# Stepwise substitutions in a minibinder against a bacterial SCP orthologue

The target is a bacterial SCP orthologue domain-containing protein from Actinomycetota.

Target sequence: MAPRQNADSAQTRDAVRAVEGWLRDDSRPAPSRTDLAAAVRLTARTLAAEAPGASVEVRIPPFVAVQCIAGPRHTRGTPPNVVEADPRTWLLLATGLLQVPDATTTGALRLSGSRAGEVAAWLPVVRLSDSDHT

Starting binder sequence: RLSRVERPRIYYRFLADLHADGFPLYARRENGRLRFEDATVSPAGILFVRLDAPLDARRRRRIRELADRFDLDAEFGDDPRIVFFAPKDAQ

Co-folded model of the target and the binder:
Amino acid sequence: MAPRQNADSAQTRDAVRAVEGWLRDDSRPAPSRTDLAAAVRLTARTLAAEAPGASVEVRIPPFVAVQCIAGPRHTRGTPPNVVEADPRTWLLLATGLLQVPDATTTGALRLSGSRAGEVAAWLPVVRLSDSDHT
Amino acid sequence: RLSRVERPRIYYRFLADLHADGFPLYARRENGRLRFEDATVSPAGILFVRLDAPLDARRRRRIRELADRFDLDAEFGDDPRIVFFAPKDAQ
């Protein structure tokens, strides 16, 4: 896997670290809306940059929706391939703390369309550092 | 404030008002009524709308004004065609 080293990667990692305690322990206070929105938007943008395309739409209401993954794009009407999660579920998937099969089994991650599940091949988009937790 | 029972009717009325104001919604007539094909409601009750064309700054201000009349907050994504609406009391 190629290294992901640029200013956007560092910004994204910092935004995730700001909410990481809550991601690892949901009994901790929820992050501010500003911190949550930044983490969600930056991780979703990272997915779209790493898997460019318009065949799958990833929705994390109310903060962001991105298109990703090469292939035919949807045009109008009911979208053919949609991935939807709430912000915490998305961040758990984006960091690898939660796996797609577990999220779909509980209904926390909703997939619609035959290609929506391809998003799993592009997760996680951020690797958490063990050195920052010690 | 929007209750779980009232929310689908309020969102339909809001989308109909956006459509009547000329916003680029994907709307079809089926059985004598409008259907808004690029509008869905999440389990949390947040309305997602994909517009048929991007909004400029003036239309973004207008859509916020209309949303305010329905006690909704508008949140724009990076894609200028995408907007989320949520009840103000849901915050």

All structures and outcomes here are computed predictions, and none has been confirmed by experiment.

## Step 1

With p.Glu37Trp + p.Pro43Arg in place, the binder appears in the prediction to outbind the starting design. Both positions lie in loops. Pro43 simply rests against target Arg110, whereas Arg43 keeps that packing, despite the like charges, and adds a backbone hydrogen bond to target Glu84 and a hydrogen bond to the target Gly107 backbone. Binder Ser42 also settles against target Pro61.

Glu37 only grazes the target and Trp37 finds no steady partner, so position 43 is the likelier contributor, perhaps because replacing proline frees a backbone NH. The pair is carried forward as the incumbent, the best design so far.

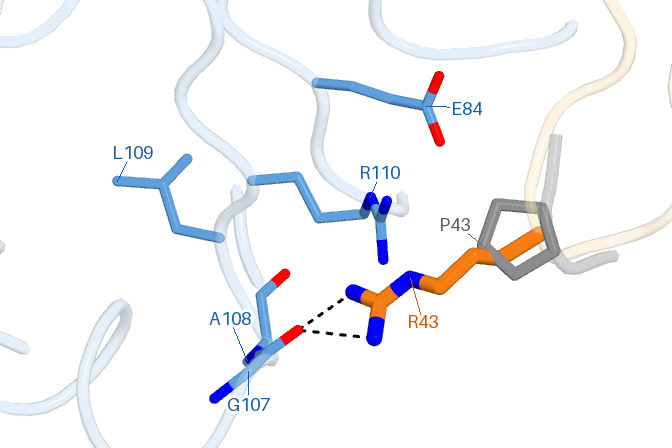
The p.Pro43Arg site, with the old side chain gray, the new one orange, and target residues including Glu84, Gly107 and Arg110 blue. In every panel, a dashed line is a polar contact in that particular model; some don't hold up in repeat predictions, and the text doesn't count them.

## Step 2

Once p.Asp38Trp + p.Arg43Gln + p.Ile82Tyr is in the sequence, predicted affinity is far lower than the incumbent's. In the incumbent, loop residue Asp38 pairs with target Arg76, and Ile82 on strand 6 lies against target Ala65. The variant cannot be placed reliably, so its contacts are unknown. Losing the acid, altering the Arg43 loop or crowding the alanine could each be responsible.

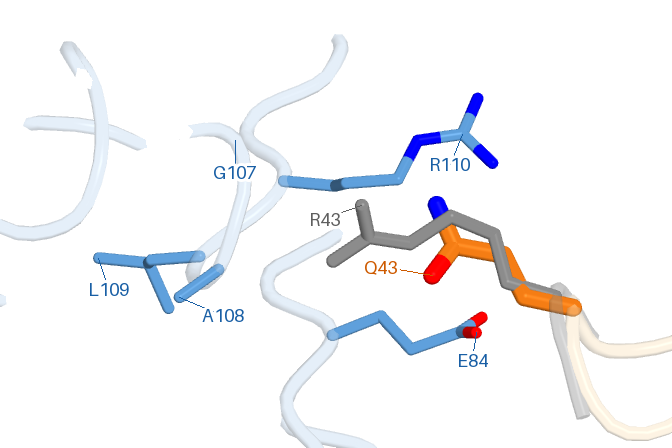
The p.Arg43Gln site beside target Glu84, Gly107 and Arg110.

## Step 3

Placed in the incumbent, p.Ala44Arg + p.Glu75Phe leaves predicted binding about where it was. Loop position 44, previously without a steady partner, gains a salt bridge to target Asp86. On strand 5, Glu75 gives up its salt bridges to target Arg33 and Arg41, and the phenylalanine lies against target Pro62 instead. Binder Ser42 loses its contact with target Pro61. Gains and losses may cancel, and neither substitution is kept.

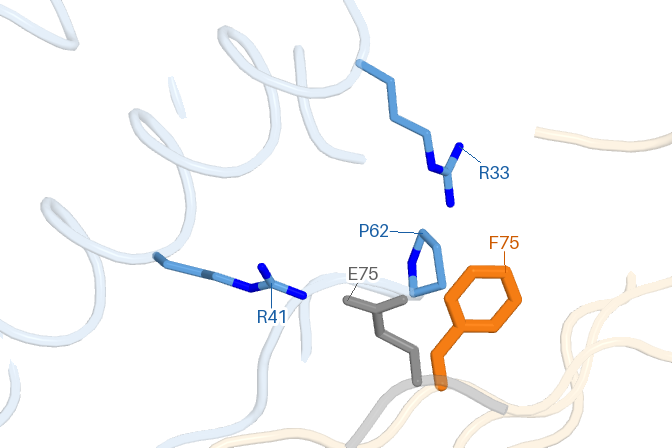
The p.Glu75Phe site with target Arg33, Arg41 and Pro62.

## Step 4

With p.Asp38Pro + p.Arg43Phe + p.Gln91Phe in place, the binder is predicted to underperform the incumbent. Pro38 cannot pair with target Arg76, and Phe43 still leans on target Arg110 but lacks the arginine's hydrogen bonds. At the binder's C terminus, position 91 trades a hydrogen bond to target Arg33 for packing against target Pro62.

Neighboring contacts rearrange too: binder Phe48 spreads onto target Glu57 and Ala65, while binder Glu75 loses target Arg41. The added packing apparently does not repay the lost polar interactions.

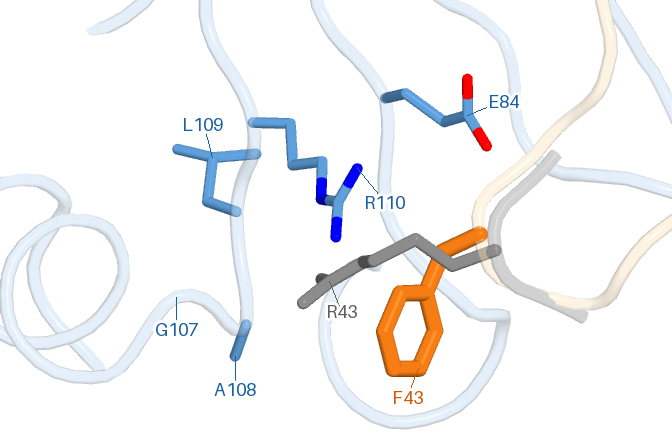
The p.Arg43Phe site near target Glu84, Gly107 and Arg110.

## Step 5

Once p.Tyr26Arg + p.Ser42Arg + p.Ile82Ser is introduced, affinity is expected to be far lower. The original side chains touch target Arg76, Pro61 and Ala65, respectively, and no dependable complex emerges without them. Repulsion is plausible, since loop position 26 and strand 3 position 42 would bring positive charge to an arginine-rich surface, but the loss of the isoleucine may matter too.

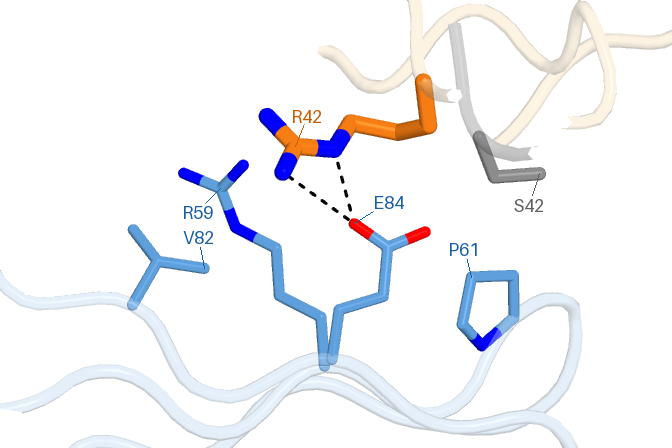
The p.Ser42Arg site among target Arg59, Pro61, Val82 and Glu84.

## Step 6

Placed in the incumbent, p.Tyr26Glu + p.Glu75Lys shifts predicted binding sharply for the worse. The binding geometry becomes too uncertain to read. An acid replacing Tyr26 near target Arg76 looks reasonable, although it sacrifices the ring's packing. Lys75, however, puts a positive charge where glutamate pairs with target Arg33 and Arg41, which makes it the more obvious suspect.

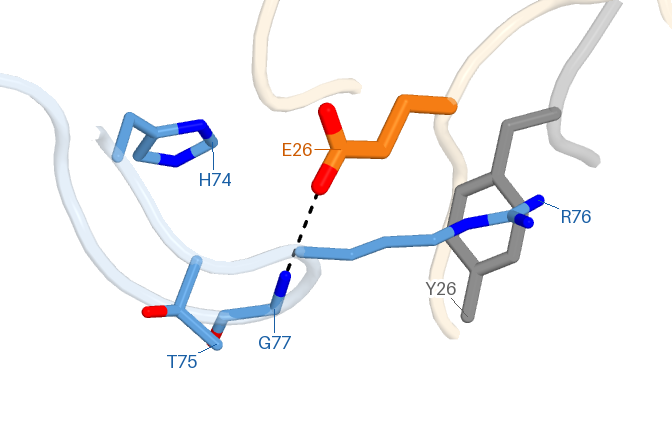
The p.Tyr26Glu site alongside target His74 through Gly77.

## Step 7

With p.Arg50His + p.Asp78Tyr + p.Phe84Gln in place, the modelled binder falls far short of the incumbent. Arg50 on strand 4 normally pairs with target Glu57, loop residue Asp78 pairs with target Arg45, and Phe84 on strand 6 covers target Pro61, Pro62 and Val64. Charge pairing and nonpolar cover are removed together, and with no trustworthy placement the damage cannot be apportioned.

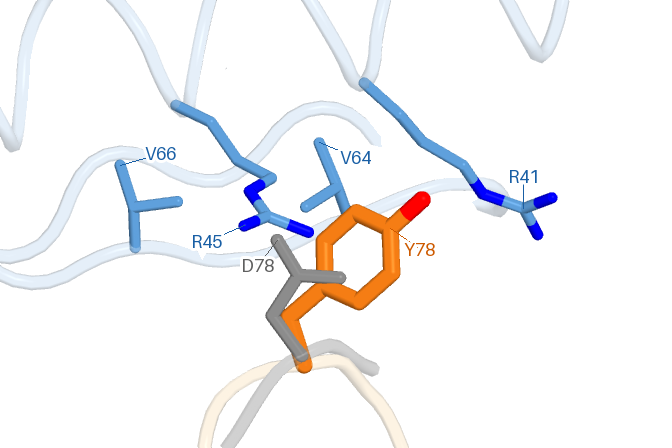
The p.Asp78Tyr site with target Arg41, Arg45, Val64 and Val66.

## Step 8

Once p.Pro8Tyr + p.Thr40Ser + p.Glu75Phe is in the sequence, predicted affinity is higher. Position 8 in helix 1 has no steady target contact before or after, and Ser40 on strand 3 preserves the threonine's hydrogen bond to target Arg59. Phe75 again exchanges salt bridges for contact with target Pro62, while binder Arg43 stops packing against target Arg110.

The ring on proline is an appealing explanation, but the same substitution brings no net gain alongside p.Ala44Arg in step 3, so the accompanying changes probably matter. All three substitutions enter the incumbent.

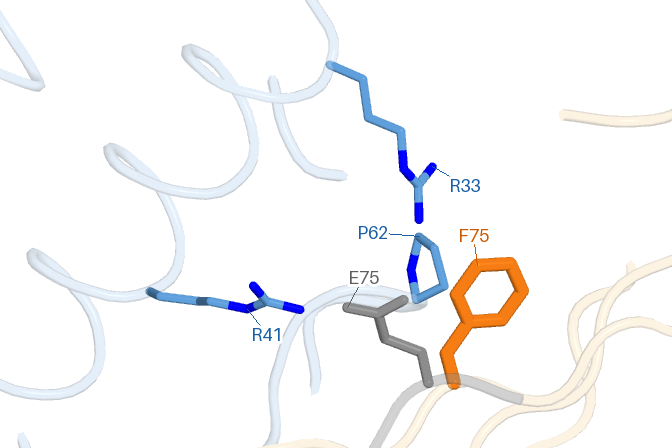
The p.Glu75Phe site facing target Arg33, Arg41 and Pro62.

## Step 9

Placed in this new incumbent, p.Asp78Val + p.Phe84Leu moves computed binding strongly in the unfavorable direction. No reliable complex is available to inspect. Valine cannot reproduce the salt bridge to target Arg45, and leucine, though hydrophobic, offers target Pro61, Pro62 and Val64 no flat aromatic face. Together with step 7, this suggests that at least one of these binder positions is important.

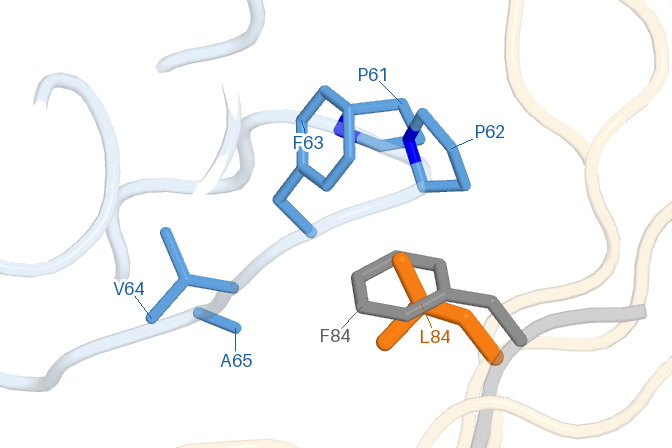
The p.Phe84Leu site over target Pro61 through Ala65.

## Step 10

With p.Arg43Leu + p.Asp52Arg + p.Phe75Glu in place, the binder is predicted to trail the incumbent by a wide margin. Leu43 loses the hydrogen bonds to target Glu84 and Gly107. Reversing the charge at loop position 52 breaks its salt bridge to target Arg76, and binder Tyr26 and Asp38 let go of that arginine too, suggesting that they hold it as a group. Glu75 recovers target Arg33 and Arg41, evidently without compensating.

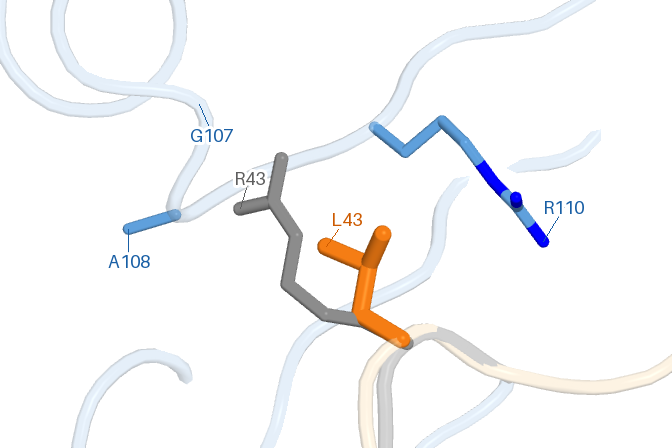
The p.Arg43Leu site beside target Gly107, Ala108 and Arg110.

## Step 11

Once p.Tyr26Ser + p.Asp38Gln is introduced, affinity is expected to be lower. Both substitutions concern target Arg76. The short Ser26 scarcely reaches the side chain that tyrosine lies against, and neutral Gln38 loses the aspartate's salt bridge and packing. This is more direct evidence that engaging the arginine matters, although the two contributions remain unseparated.

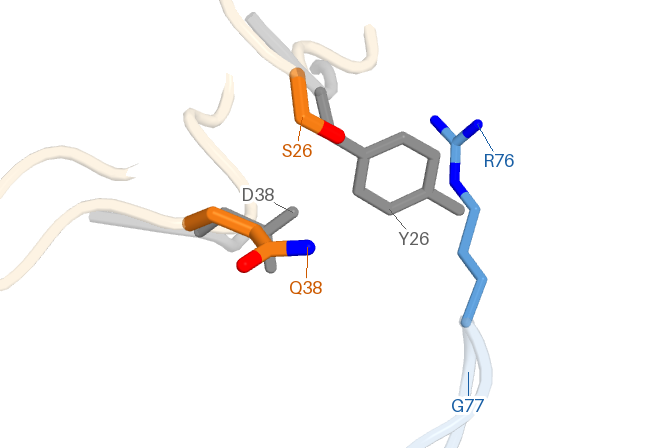
The p.Tyr26Ser + p.Asp38Gln sites around target Arg76 and Gly77.

## Step 12

Placed in the incumbent, p.Val41Gln + p.Ser42His shifts predicted binding unfavorably. On strand 3, position 41 has no steady partner either way, while His42 keeps the contact with target Pro61 and adds hydrogen bonds to target Arg59 and Glu84. The contacts look richer and do not explain the result. Losing valine's preference for a strand conformation is one possibility.

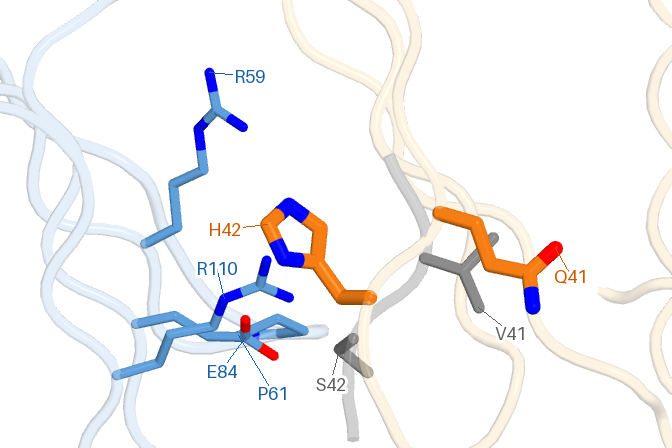
The p.Val41Gln + p.Ser42His sites with target Arg59, Pro61, Glu84 and Arg110.

## Step 13

With p.Ser42Ala + p.Phe48Asp in place, the binder appears far weaker than the incumbent in the prediction. Phe48 on strand 4 lies against target Arg59. An aspartate might be expected to pair with that arginine, but it ends up near the like-charged target Glu84, while Ala42 only brushes target Pro61.

The whole binder shifts, gaining backbone hydrogen bonds from its Asp78 and Asp79 to target Ala65, but Asp38 loses target Arg76 and Ser40 loses target Arg59. The phenyl ring may help set the binder's register.

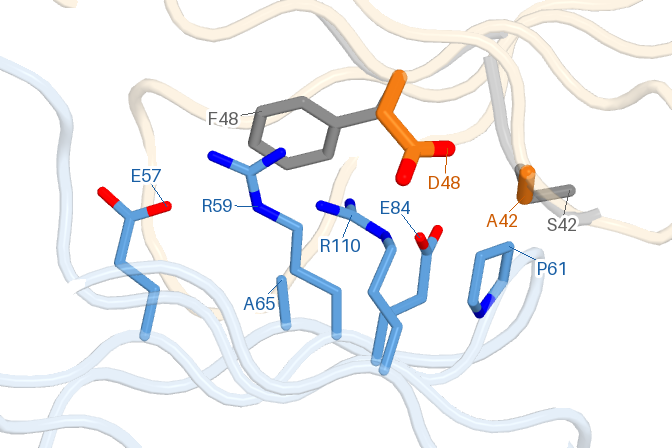
The p.Ser42Ala + p.Phe48Asp sites near target Glu57, Arg59, Pro61 and Glu84.

## Step 14

Once p.Ser42Ala + p.Asp78Glu is in the sequence, computed affinity is lower. Ala42 still touches target Pro61 and Glu78 still pairs with target Arg45, so the contacts offer no explanation. The serine hydroxyl or the shorter acid may matter subtly. Because Ala42 appears here with a smaller loss, Asp48 probably accounts for the severity of step 13.

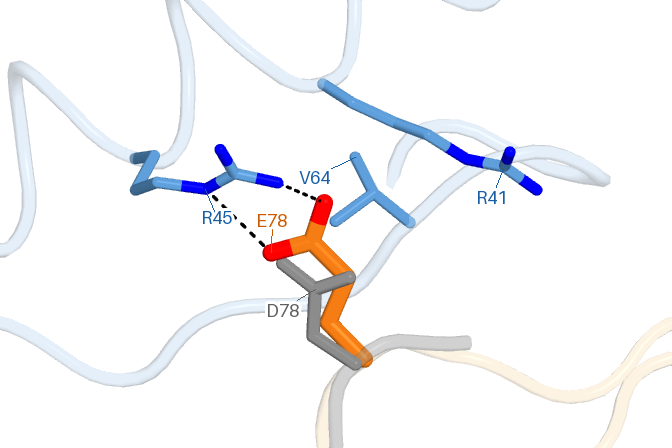
The p.Asp78Glu site with target Arg41, Arg45 and Val64.

## Step 15

Placed in the incumbent, p.Tyr26Arg + p.Phe75Glu + p.Phe84Trp greatly weakens predicted binding. Arg26 still lies against target Arg76, now with like charges close together, and binder Asp38 loses its salt bridge there. Elsewhere things look acceptable: Glu75 regains target Arg33 and Arg41, and Trp84 keeps the target prolines, trades target Val64 for Arg59 and hydrogen-bonds to the target Pro62 backbone. Disruption around Arg76 is a likely cause, though not an isolated one.

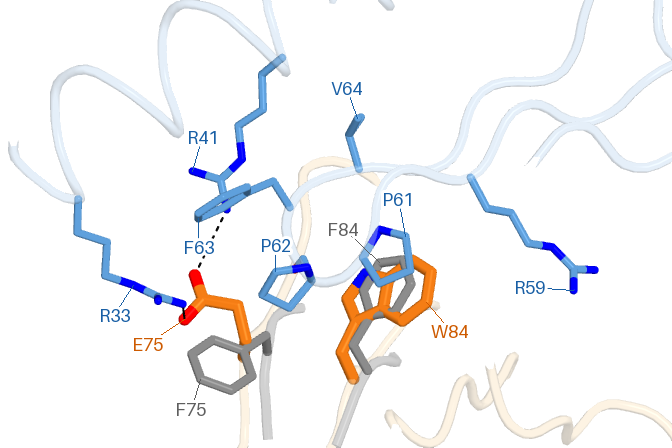
The p.Phe75Glu + p.Phe84Trp sites with target Arg33, Arg41, Arg59 and Pro61 through Val64.

## Step 16

With p.Asp38His + p.Arg50Gln in place, the binder is predicted to underperform the incumbent badly. His38 merely skims the target loop around Arg76, and Gln50 hardly reaches target Glu57. Each replaces a salt-bridging residue, which suggests that polarity alone is a poor substitute for complementary charge at one or both sites.

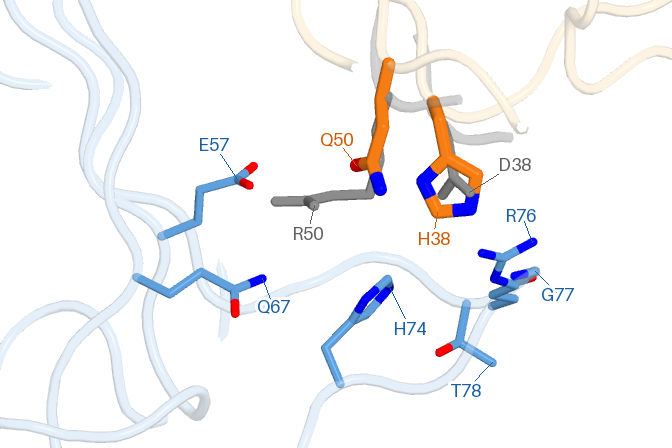
The p.Asp38His + p.Arg50Gln sites near target Glu57, Gln67 and Arg76.

## Step 17

Once p.Leu18Val + p.Tyr26Pro + p.Ile82Val is introduced, predicted affinity is essentially unchanged. Position 18 in helix 1 makes no steady target contact, and Val82 largely withdraws from target Ala65. Pro26 maintains packing against target Arg76, which binder Trp37 now joins. Position 26 therefore seems not to require an aromatic ring, at least in this company. The incumbent stays.

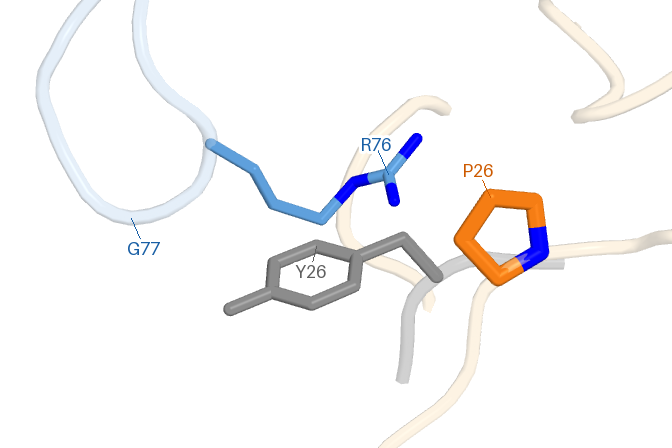
The p.Tyr26Pro site beside target Arg76 and Gly77.

## Step 18

Placed in the incumbent, p.Leu51Phe + p.Gly77Pro shifts predicted binding favorably. Both are loop positions, and 51 has no steady target contact in either form. Gly77 only grazes target Phe63, whereas Pro77 sits against target Val64. Proline plausibly extends the nonpolar contact and stiffens the loop carrying Asp78, though an indirect contribution from Phe51 cannot be excluded. Both are kept.

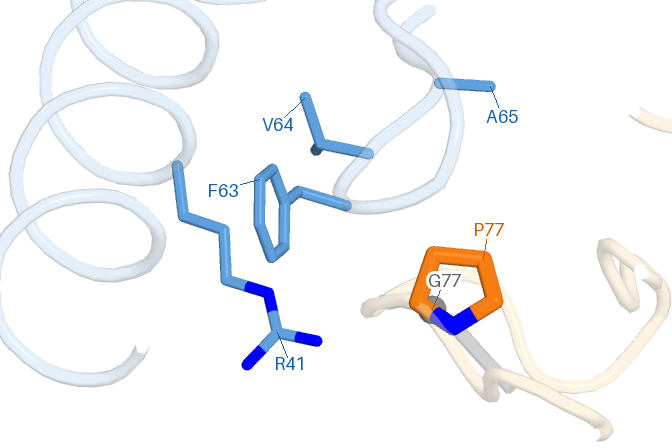
The p.Gly77Pro site with target Arg41, Phe63, Val64 and Ala65.

## The resulting design

The best design overall comes from step 18 and is predicted to bind far better than the start. It carries p.Pro8Tyr + p.Glu37Trp + p.Thr40Ser + p.Pro43Arg + p.Leu51Phe + p.Glu75Phe + p.Gly77Pro, and its interface is modelled with confidence.

Final binder sequence: RLSRVERYRIYYRFLADLHADGFPLYARRENGRLRFWDASVSRAGILFVRFDAPLDARRRRRIRELADRFDLDAFFPDDPRIVFFAPKDAQ

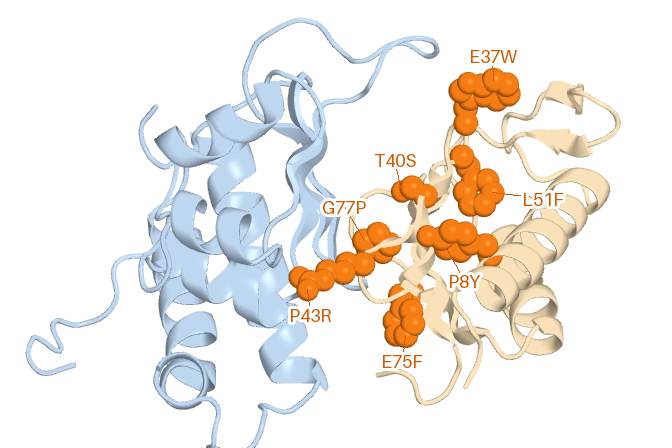
The final complex, with the target pale blue, the binder pale orange and side chains that differ from the start as orange spheres.

## What this target wants

The predictions favor nonpolar cover over target Pro61, Pro62 and Val64, supplied by binder Ile46, Phe75, Pro77 and Phe84. Beside that patch, target Arg59 takes an aromatic ring at binder position 48 and a small hydroxyl side chain at 40.

Around this center they favor matched charges: binder Asp38 and Asp52 for target Arg76, binder Arg50 for target Glu57, and binder Asp78 for target Arg45. Uncharged packing from binder Tyr26 and Trp37 completes the Arg76 site, while binder Arg43 provides hydrogen bonds to target Glu84 and Gly107.

They disfavor designs that neutralize or reverse those paired charges, bring arginine up to target Arg76, put an acid at binder position 48, or replace binder Ser42, Arg43 or Phe84. Extra hydrogen bonds alone do not ensure a predicted gain. Since every step combines substitutions, these preferences are firmer for groups of residues than for any single side chain.